Designing a minibinder against an HTH cro/C1-type domain

The starting design was an 89-residue minibinder that laid two helices against its target, an HTH cro/C1-type domain-containing protein.

Target sequence: MKKGKMVKAQPMPDLNTEFSMETLGSAIRSKRTDRGWRIDDLAAKANLSRRTIMKIEKGDTNVTFTNVLILMDILGLSLRLIDLNLLVRSHNQITFQDENSVRSNEEGWYE

Starting binder: SIEIYKILIEETKREIREVKREIKRVEDEIERKLDELERVGGGKEAERIERALFALEDENDALFYDKFILKERLRRLKRRLRAALAAAQ

Predicted starting complex, target first:
């Protein structure tokens, strides 16, 4: 029985939304399934457990960031930081909230 | 058409809740199978457990696809409802 194309292809989520681990997890699942890989295939390529892959793909925030980066590298995904203060500079020079007082929304995208 | 959109929105929300429950059930079963696989180690029993995991993983991916489609449908219905409400003013 062939492995590859038995998995159901998952659509890529809208990447122009504010960052969340749920969105990242969905993107990872989409890239994995586009390649026809099962979870155990990706786990083998990353040298990670199936549980780790499952936690990341469902958007669990209690995961090691190193493991997230490994999967992103294998699958061709990247993150980019946006300085929200620079995006609103020409409008009113408002500084955004300090990272220490806000959840992890700083990695969001405006486009 | 406003009342129709409201009905469809509530139906779609219910379908999303149902899919989320099924995802939880499948993920819990996968966890149990992974625990069993660790205990068995190898051999014919391990091969049986691996085949069950493949089926469960395929089911899980299909459920996540269904959830995505339902969430997209919900978004579209909410946009149409908002547009219909704005047009009525």
């Amino acid at each position: 029985m062939k492995k590859g194309k038995m998995v159901k292809a998952q659509p890529m989520p809208d990447l122009n939304t504010e960052f969340s681990m749920e969105t990242l997890g969905s993107a990872i699942r989409s890239k994995r399934t586009d390649r026809g890989w099962r979870i155990d295939d990706l786990a083998a390529k990353a040298n990670l457990s199936r549980r780790t892959i499952m936690k990341i793909e469902k958007g669990d925030t209690n995961v090691t960031f190193t493991n997230v980066l490994i999967l992103m590298d294998i699958l061709g995904l990247s993150l980019r930081l946006i300085d929200l203060n620079l995006l609103v500079r020409s409008h009113n020079q408002i500084t955004f909230q300090d990272e220490n007082s806000v959840r992890s929304n700083e990695e969001g995208w405006y486009e | 058409s406003i009342e129709i959109y409201k009905i469809l929105i509530e139906e779609t929300k219910r379908e999303i809740r149902e899919v989320k429950r099924e995802i939880k059930r499948v993920e819990d079963e996968i966890e149990r199978k992974l625990d069993e696989l660790e205990r068995v180690g190898g051999g014919k029993e391990a091969e049986r457990i691996e085949r069950a995991l493949f089926a469960l993983e395929d089911e899980n991916d299909a459920l996540f696809y269904d959830k995505f489609i339902l969430k997209e449908r919900l978004r579209r219905l909410k946009r149409r409802l908002r547009a219909a409400l704005a047009a009525a003013q």

On the binder's first helix, E31, D35 and E38 formed salt bridges with target R51. On the second, acidic side chains paired with target R29, R32, R38 and R50, while Y65 and F68 rested on the target's N-terminal loop around P11. All structures and outcomes here came from computation, not experiment. Each mutant was built on the running best, initially the starting design.

The first mutant was L53I, at a leucine that only grazed target R50. With it in place, the binder was predicted to outperform the start, and it became the running best. The isoleucine also just grazed R50, but binder E57 switched its salt bridge to target R38, and binder K67 paired with target E22. The local contacts did not explain the gain.

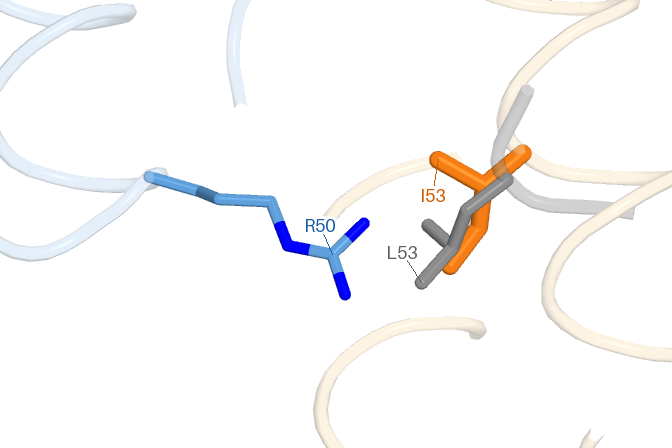
L53I beside target R50, with the old side chain gray, the new one orange and target residues blue. Only one of the repeated predictions is pictured each time, with dashes for its possible hydrogen bonds; the text counts only contacts that most of the models share.

E27D+E50R changed glutamates that paired with target K58 and R50, respectively. This binder was modelled as holding the target more loosely. D27 kept its salt bridge, while the new arginine found no lasting partner. Positive charge near target R50 may have hurt, though neither substitution was tested alone.

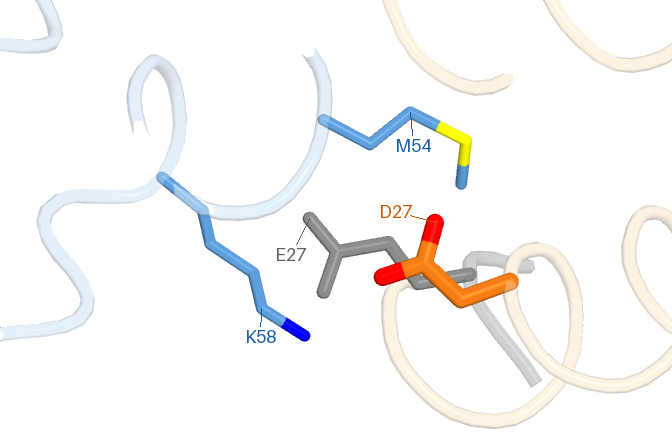
E27D with target M54 and K58.

D58W replaced an aspartate that paired with target R38. According to the model, it likely diminished binding greatly. No reliable placement of the binder emerged, so any role for the lost charge or added bulk remained a guess.

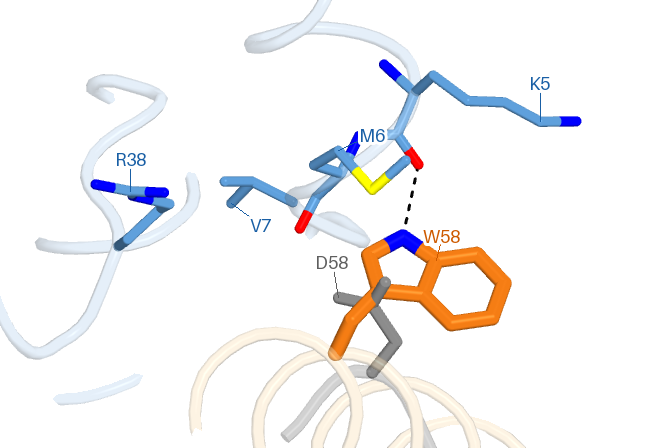
D58W with target K5, M6, V7 and R38.

F64R changed a ring lying against target R29 and K58. With arginine there, the binder fell far short of the running best in the prediction and had no dependable bound arrangement. A positive side chain between two positive neighbours was probably repelled.

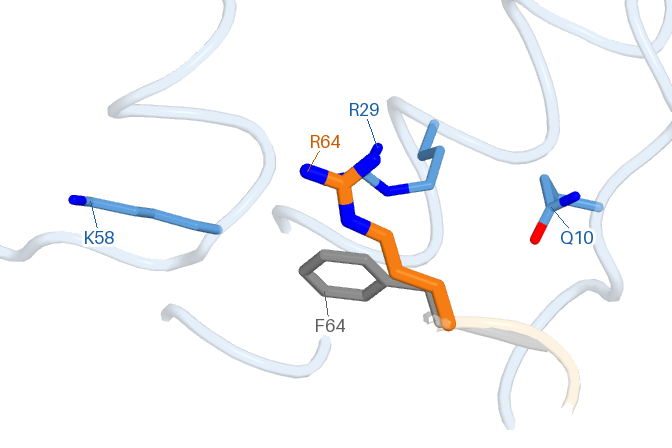
F64R, laid onto the earlier pose, with target Q10, R29 and K58.

L34I+F54N altered a leucine against target R50 and R51 and a phenylalanine against target R38. For this pair, the prediction was tighter binding, and both were carried forward. I34 kept the same partners, while N54 stayed against R38 and added hydrogen bonds to target D40 and R50. An amide plausibly suited this charged patch better than a ring, but the credit could not be divided.

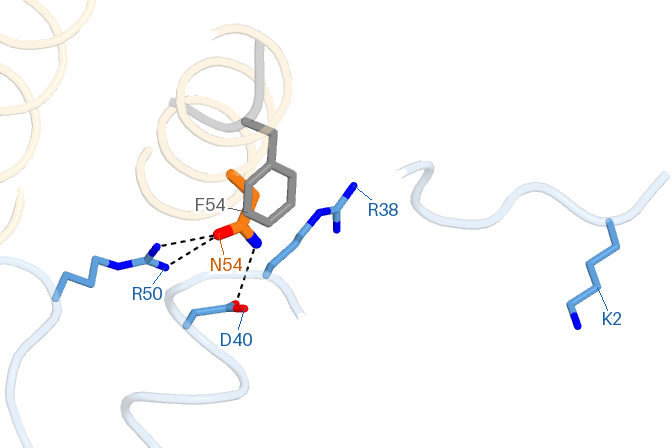
F54N with target K2, R38, D40 and R50.

I34T+E50P changed that new isoleucine and a glutamate now only brushing target R50. The model suggested a large loss of binding. The binder shifted, T34 hardly reached target R50 and R51, and P50 held no stable contact. Threonine offers less nonpolar surface and proline disrupts helices, so either could have contributed.

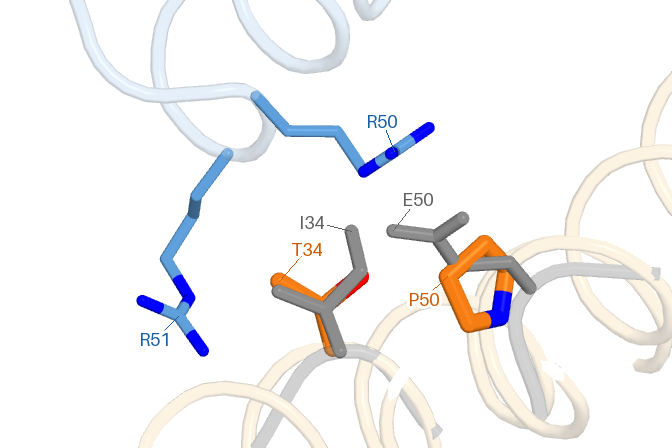
I34T+E50P with target R50 and R51, the old binder laid onto the new pose.

E38D+N54K+F64Q altered a salt bridge to target R51, the hydrogen bonds to target D40 and R50, and a ring on target R29. With all three in place, the binder was predicted to underperform badly and could not be placed with confidence. Lysine among the target's arginines was one suspect, alongside the shorter acid and the missing ring.

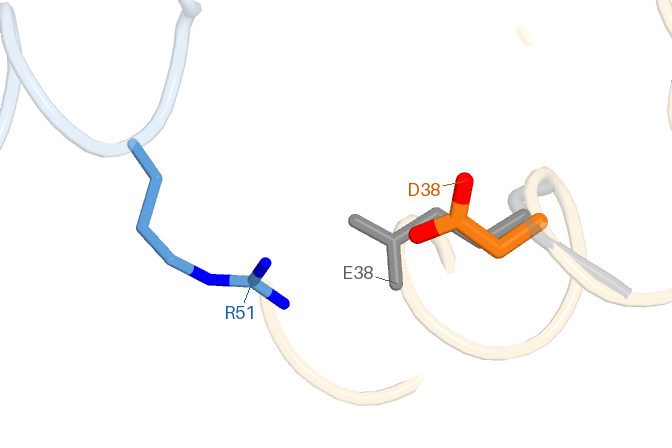
E38D, laid onto the earlier pose, with target R51.

E31D shortened a glutamate that lay along target R51 and paired with its charge. Here the computed binding was much looser. D31 kept the salt bridge, but the binder moved, separating its E38 from R51 and its F68 from target Q10 and M12. The shorter reach may have pulled the interface out of register.

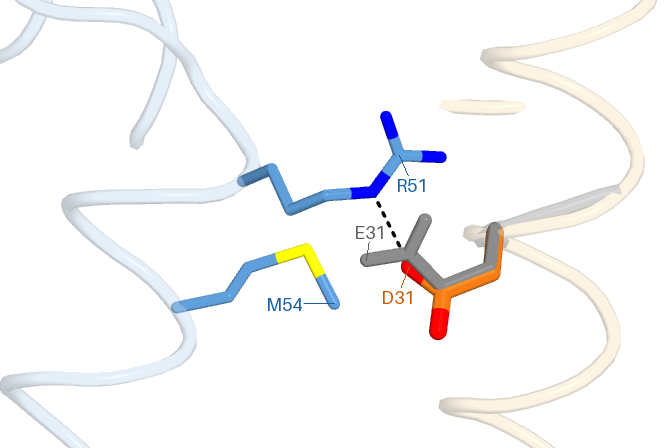
E31D with target R51 and M54, the old binder laid onto the new pose.

D58E lengthened the aspartate paired with target R38. Going by the model, it likely weakened binding sharply. The salt bridge survived and E58 reached target M6, but binder F68 lost target Q10, M12 and P13. Charge alone was apparently not enough, and the longer side chain may have disturbed the loop.

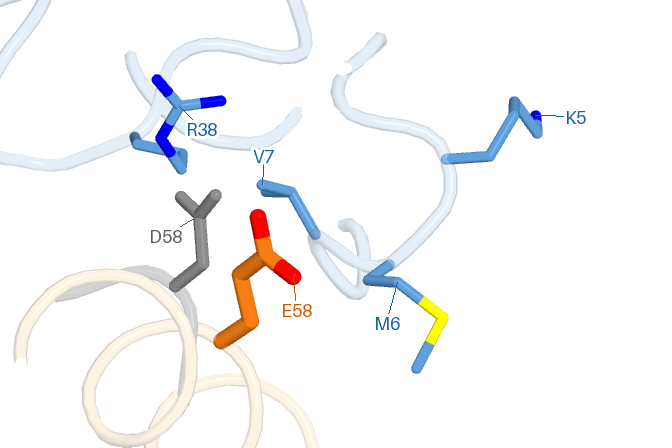
D58E with target K5, M6, V7 and R38.

E57L+A62K replaced a glutamate that touched target I39 and paired with target R50, plus an alanine skimming target K8. With these in place, the binder trailed far behind the running best in the prediction. L57 met target I39 and M54 but gave up the salt bridge, and K62 found no steady partner. Both made the binder more positive, probably a poor match for this basic surface.

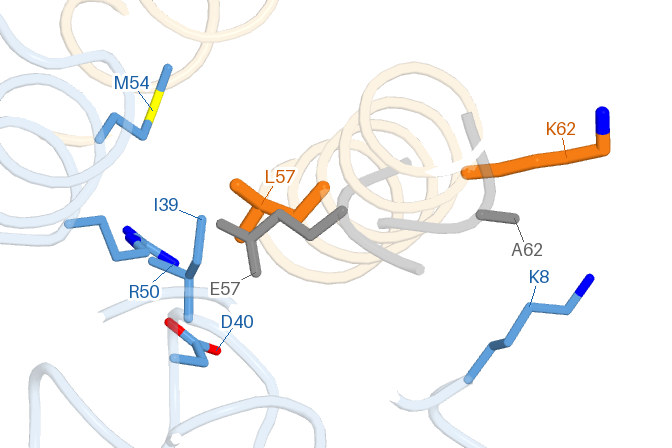
E57L+A62K with target K8, I39, D40, R50 and M54.

D58Y put a tyrosine in place of the acid paired with target R38. On this binder, the expected result was looser binding. The ring lay along target M6, V7 and K8 without holding R38, and binder F68 lost target Q10, M12 and P13. The new packing seemingly did not repay those losses.

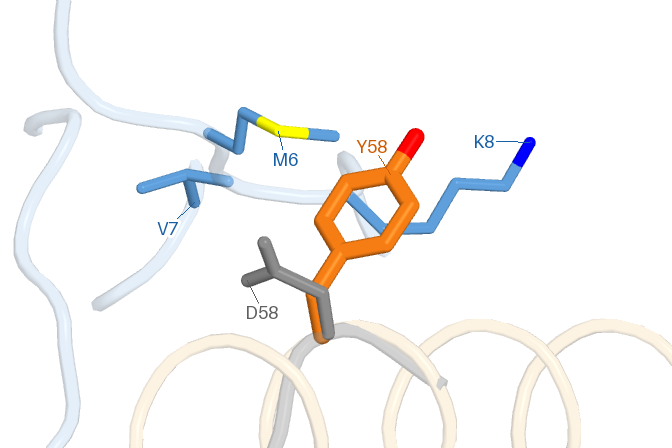
D58Y with target M6, V7 and K8, the old binder laid onto the new pose.

N54S trimmed the asparagine that touched target R38 and hydrogen-bonded to target D40 and R50. The model pointed to much weaker binding. S54 made only a backbone hydrogen bond to R38, suggesting that serine was too short to bridge the patch.

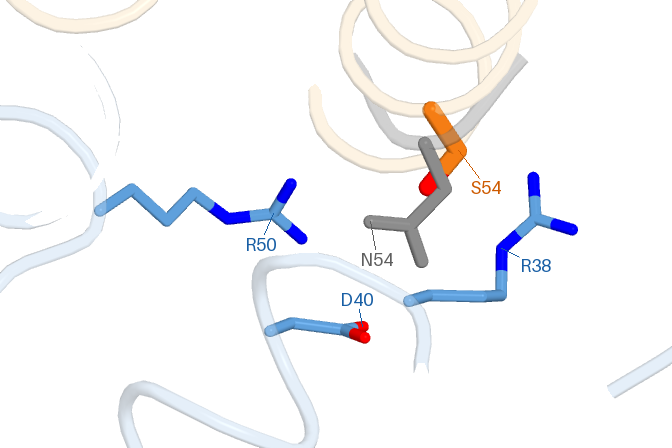
N54S with target R38, D40 and R50.

K13E+N60Y+F64W changed two residues without lasting target contacts and the phenylalanine on target R29. With these in place, the binder was predicted to outperform the running best, and all three were kept. Y60 settled against target I39 and M54, W64 spanned target R29 and K58, and E13 remained without a partner. Extra buried surface was a likely reason, although no substitution was isolated.

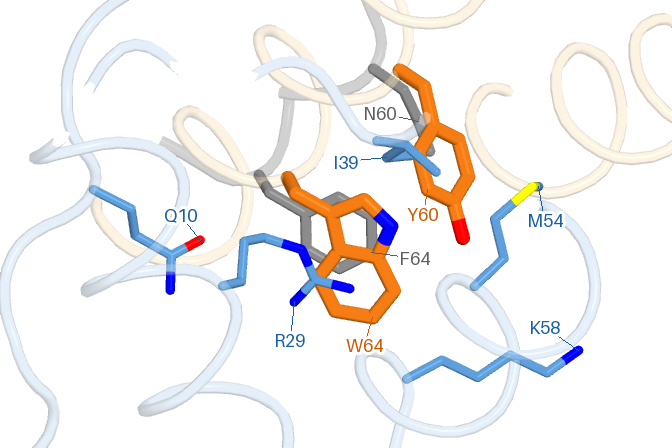
N60Y+F64W with target Q10, R29, I39, M54 and K58.

E31D+Y65Q shortened the glutamate on target R51 and replaced a tyrosine covering target K8 through P11. For this combination, modelled binding was far looser. D31 kept its salt bridge, while Q65 touched only target Q10. Lost loop coverage may have mattered, but E31D had already been costly alone.

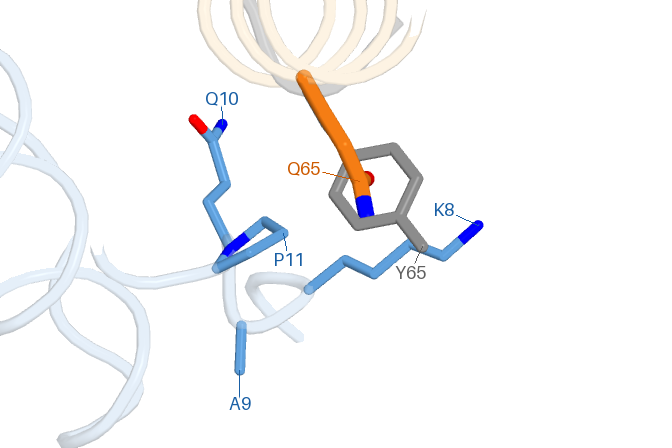
Y65Q with target K8, A9, Q10 and P11.

E57D+D58P+W64F altered a glutamate contacting target I39, D40 and R50, an aspartate contacting target G4 and R38, and the tryptophan on target R29 and K58. By the model's account, binding likely dropped steeply. The binder shifted, D57 lost the hydrogen bond to the D40 backbone, and P58 made no stable contact, while F64 retained the tryptophan's partners. A mid-helix proline was a plausible but unproven cause.

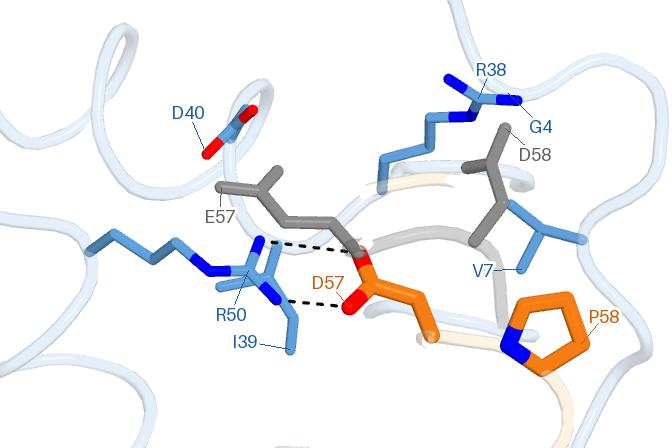
E57D+D58P with target G4, V7, R38, I39, D40 and R50.

D58Y came up again, now replacing an aspartate that touched target G4 as well as R38. With it in place, the binder was predicted to beat the running best, and it took over that role. Y58 lay against target K5, M6, V7 and R38, binder F68 kept its loop contacts, and binder E57 gained a hydrogen bond to the backbone of target I39. Only K13E+N60Y+F64W separated this from the earlier attempt, so those substitutions perhaps held the binder where the ring could fit.

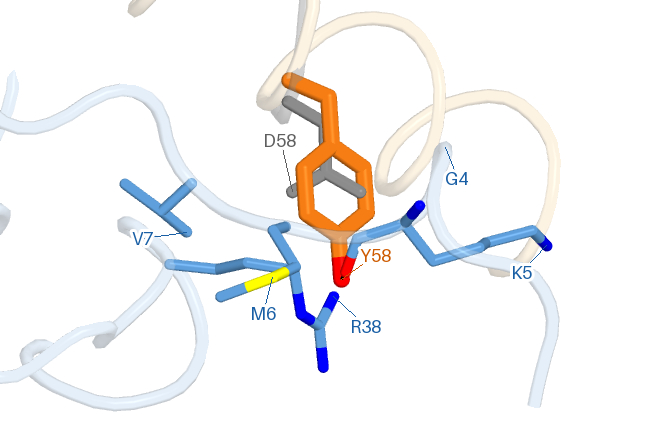
D58Y with target G4, K5, M6, V7 and R38.

F68D replaced a ring stretched across target Q10, P11, M12 and P13. As for this mutant, the prediction was a much looser hold. D68 touched only P11, probably because a small, charged side chain could not cover such a largely nonpolar stretch.

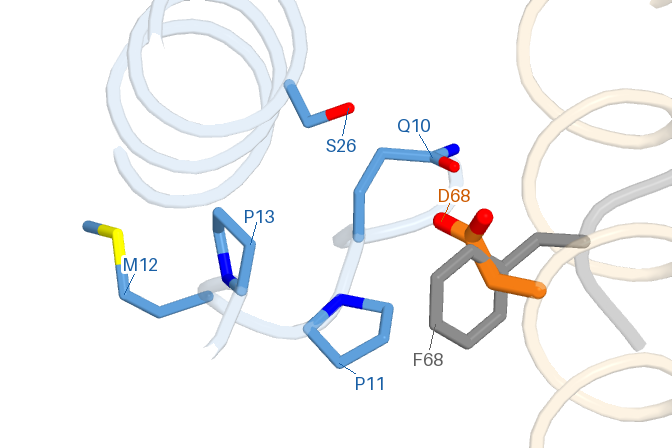
F68D with target Q10, P11, M12, P13 and S26.

The best design overall carried K13E+L34I+L53I+F54N+D58Y+N60Y+F64W. It was predicted to bind far better than the start, with a confidently modelled interface.

Final binder: SIEIYKILIEETEREIREVKREIKRVEDEIERKIDELERVGGGKEAERIERAINALEYEYDALWYDKFILKERLRRLKRRLRAALAAAQ

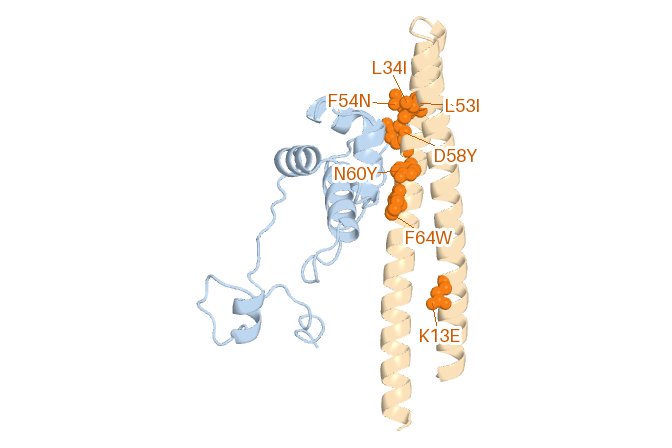
The final complex, with the target pale blue, the binder pale orange and side chains that differ from the start as orange spheres.

Against this target, the predictions favored acids facing the basic side chains: binder E31, D35 and E38 around target R51, binder E57 at target R50, and binder D61 at target R32. Length mattered too, with glutamate preferred to aspartate at binder position 31. Near target R50, the favored binder had isoleucines at 34 and 53 and a hydrogen-bonding asparagine at 54.

The predictions also favored aromatic rings along the second helix: Y60 on target I39 and M54, W64 on target R29 and K58, and Y65 and F68 on the target's loop. Tyrosine at binder position 58 helped only once K13E+N60Y+F64W was present. They disfavored mutants that added positive charge at the interface, put proline in the second helix, shortened the asparagine at 54, or traded the rings at 64, 65 or 68 for polar side chains.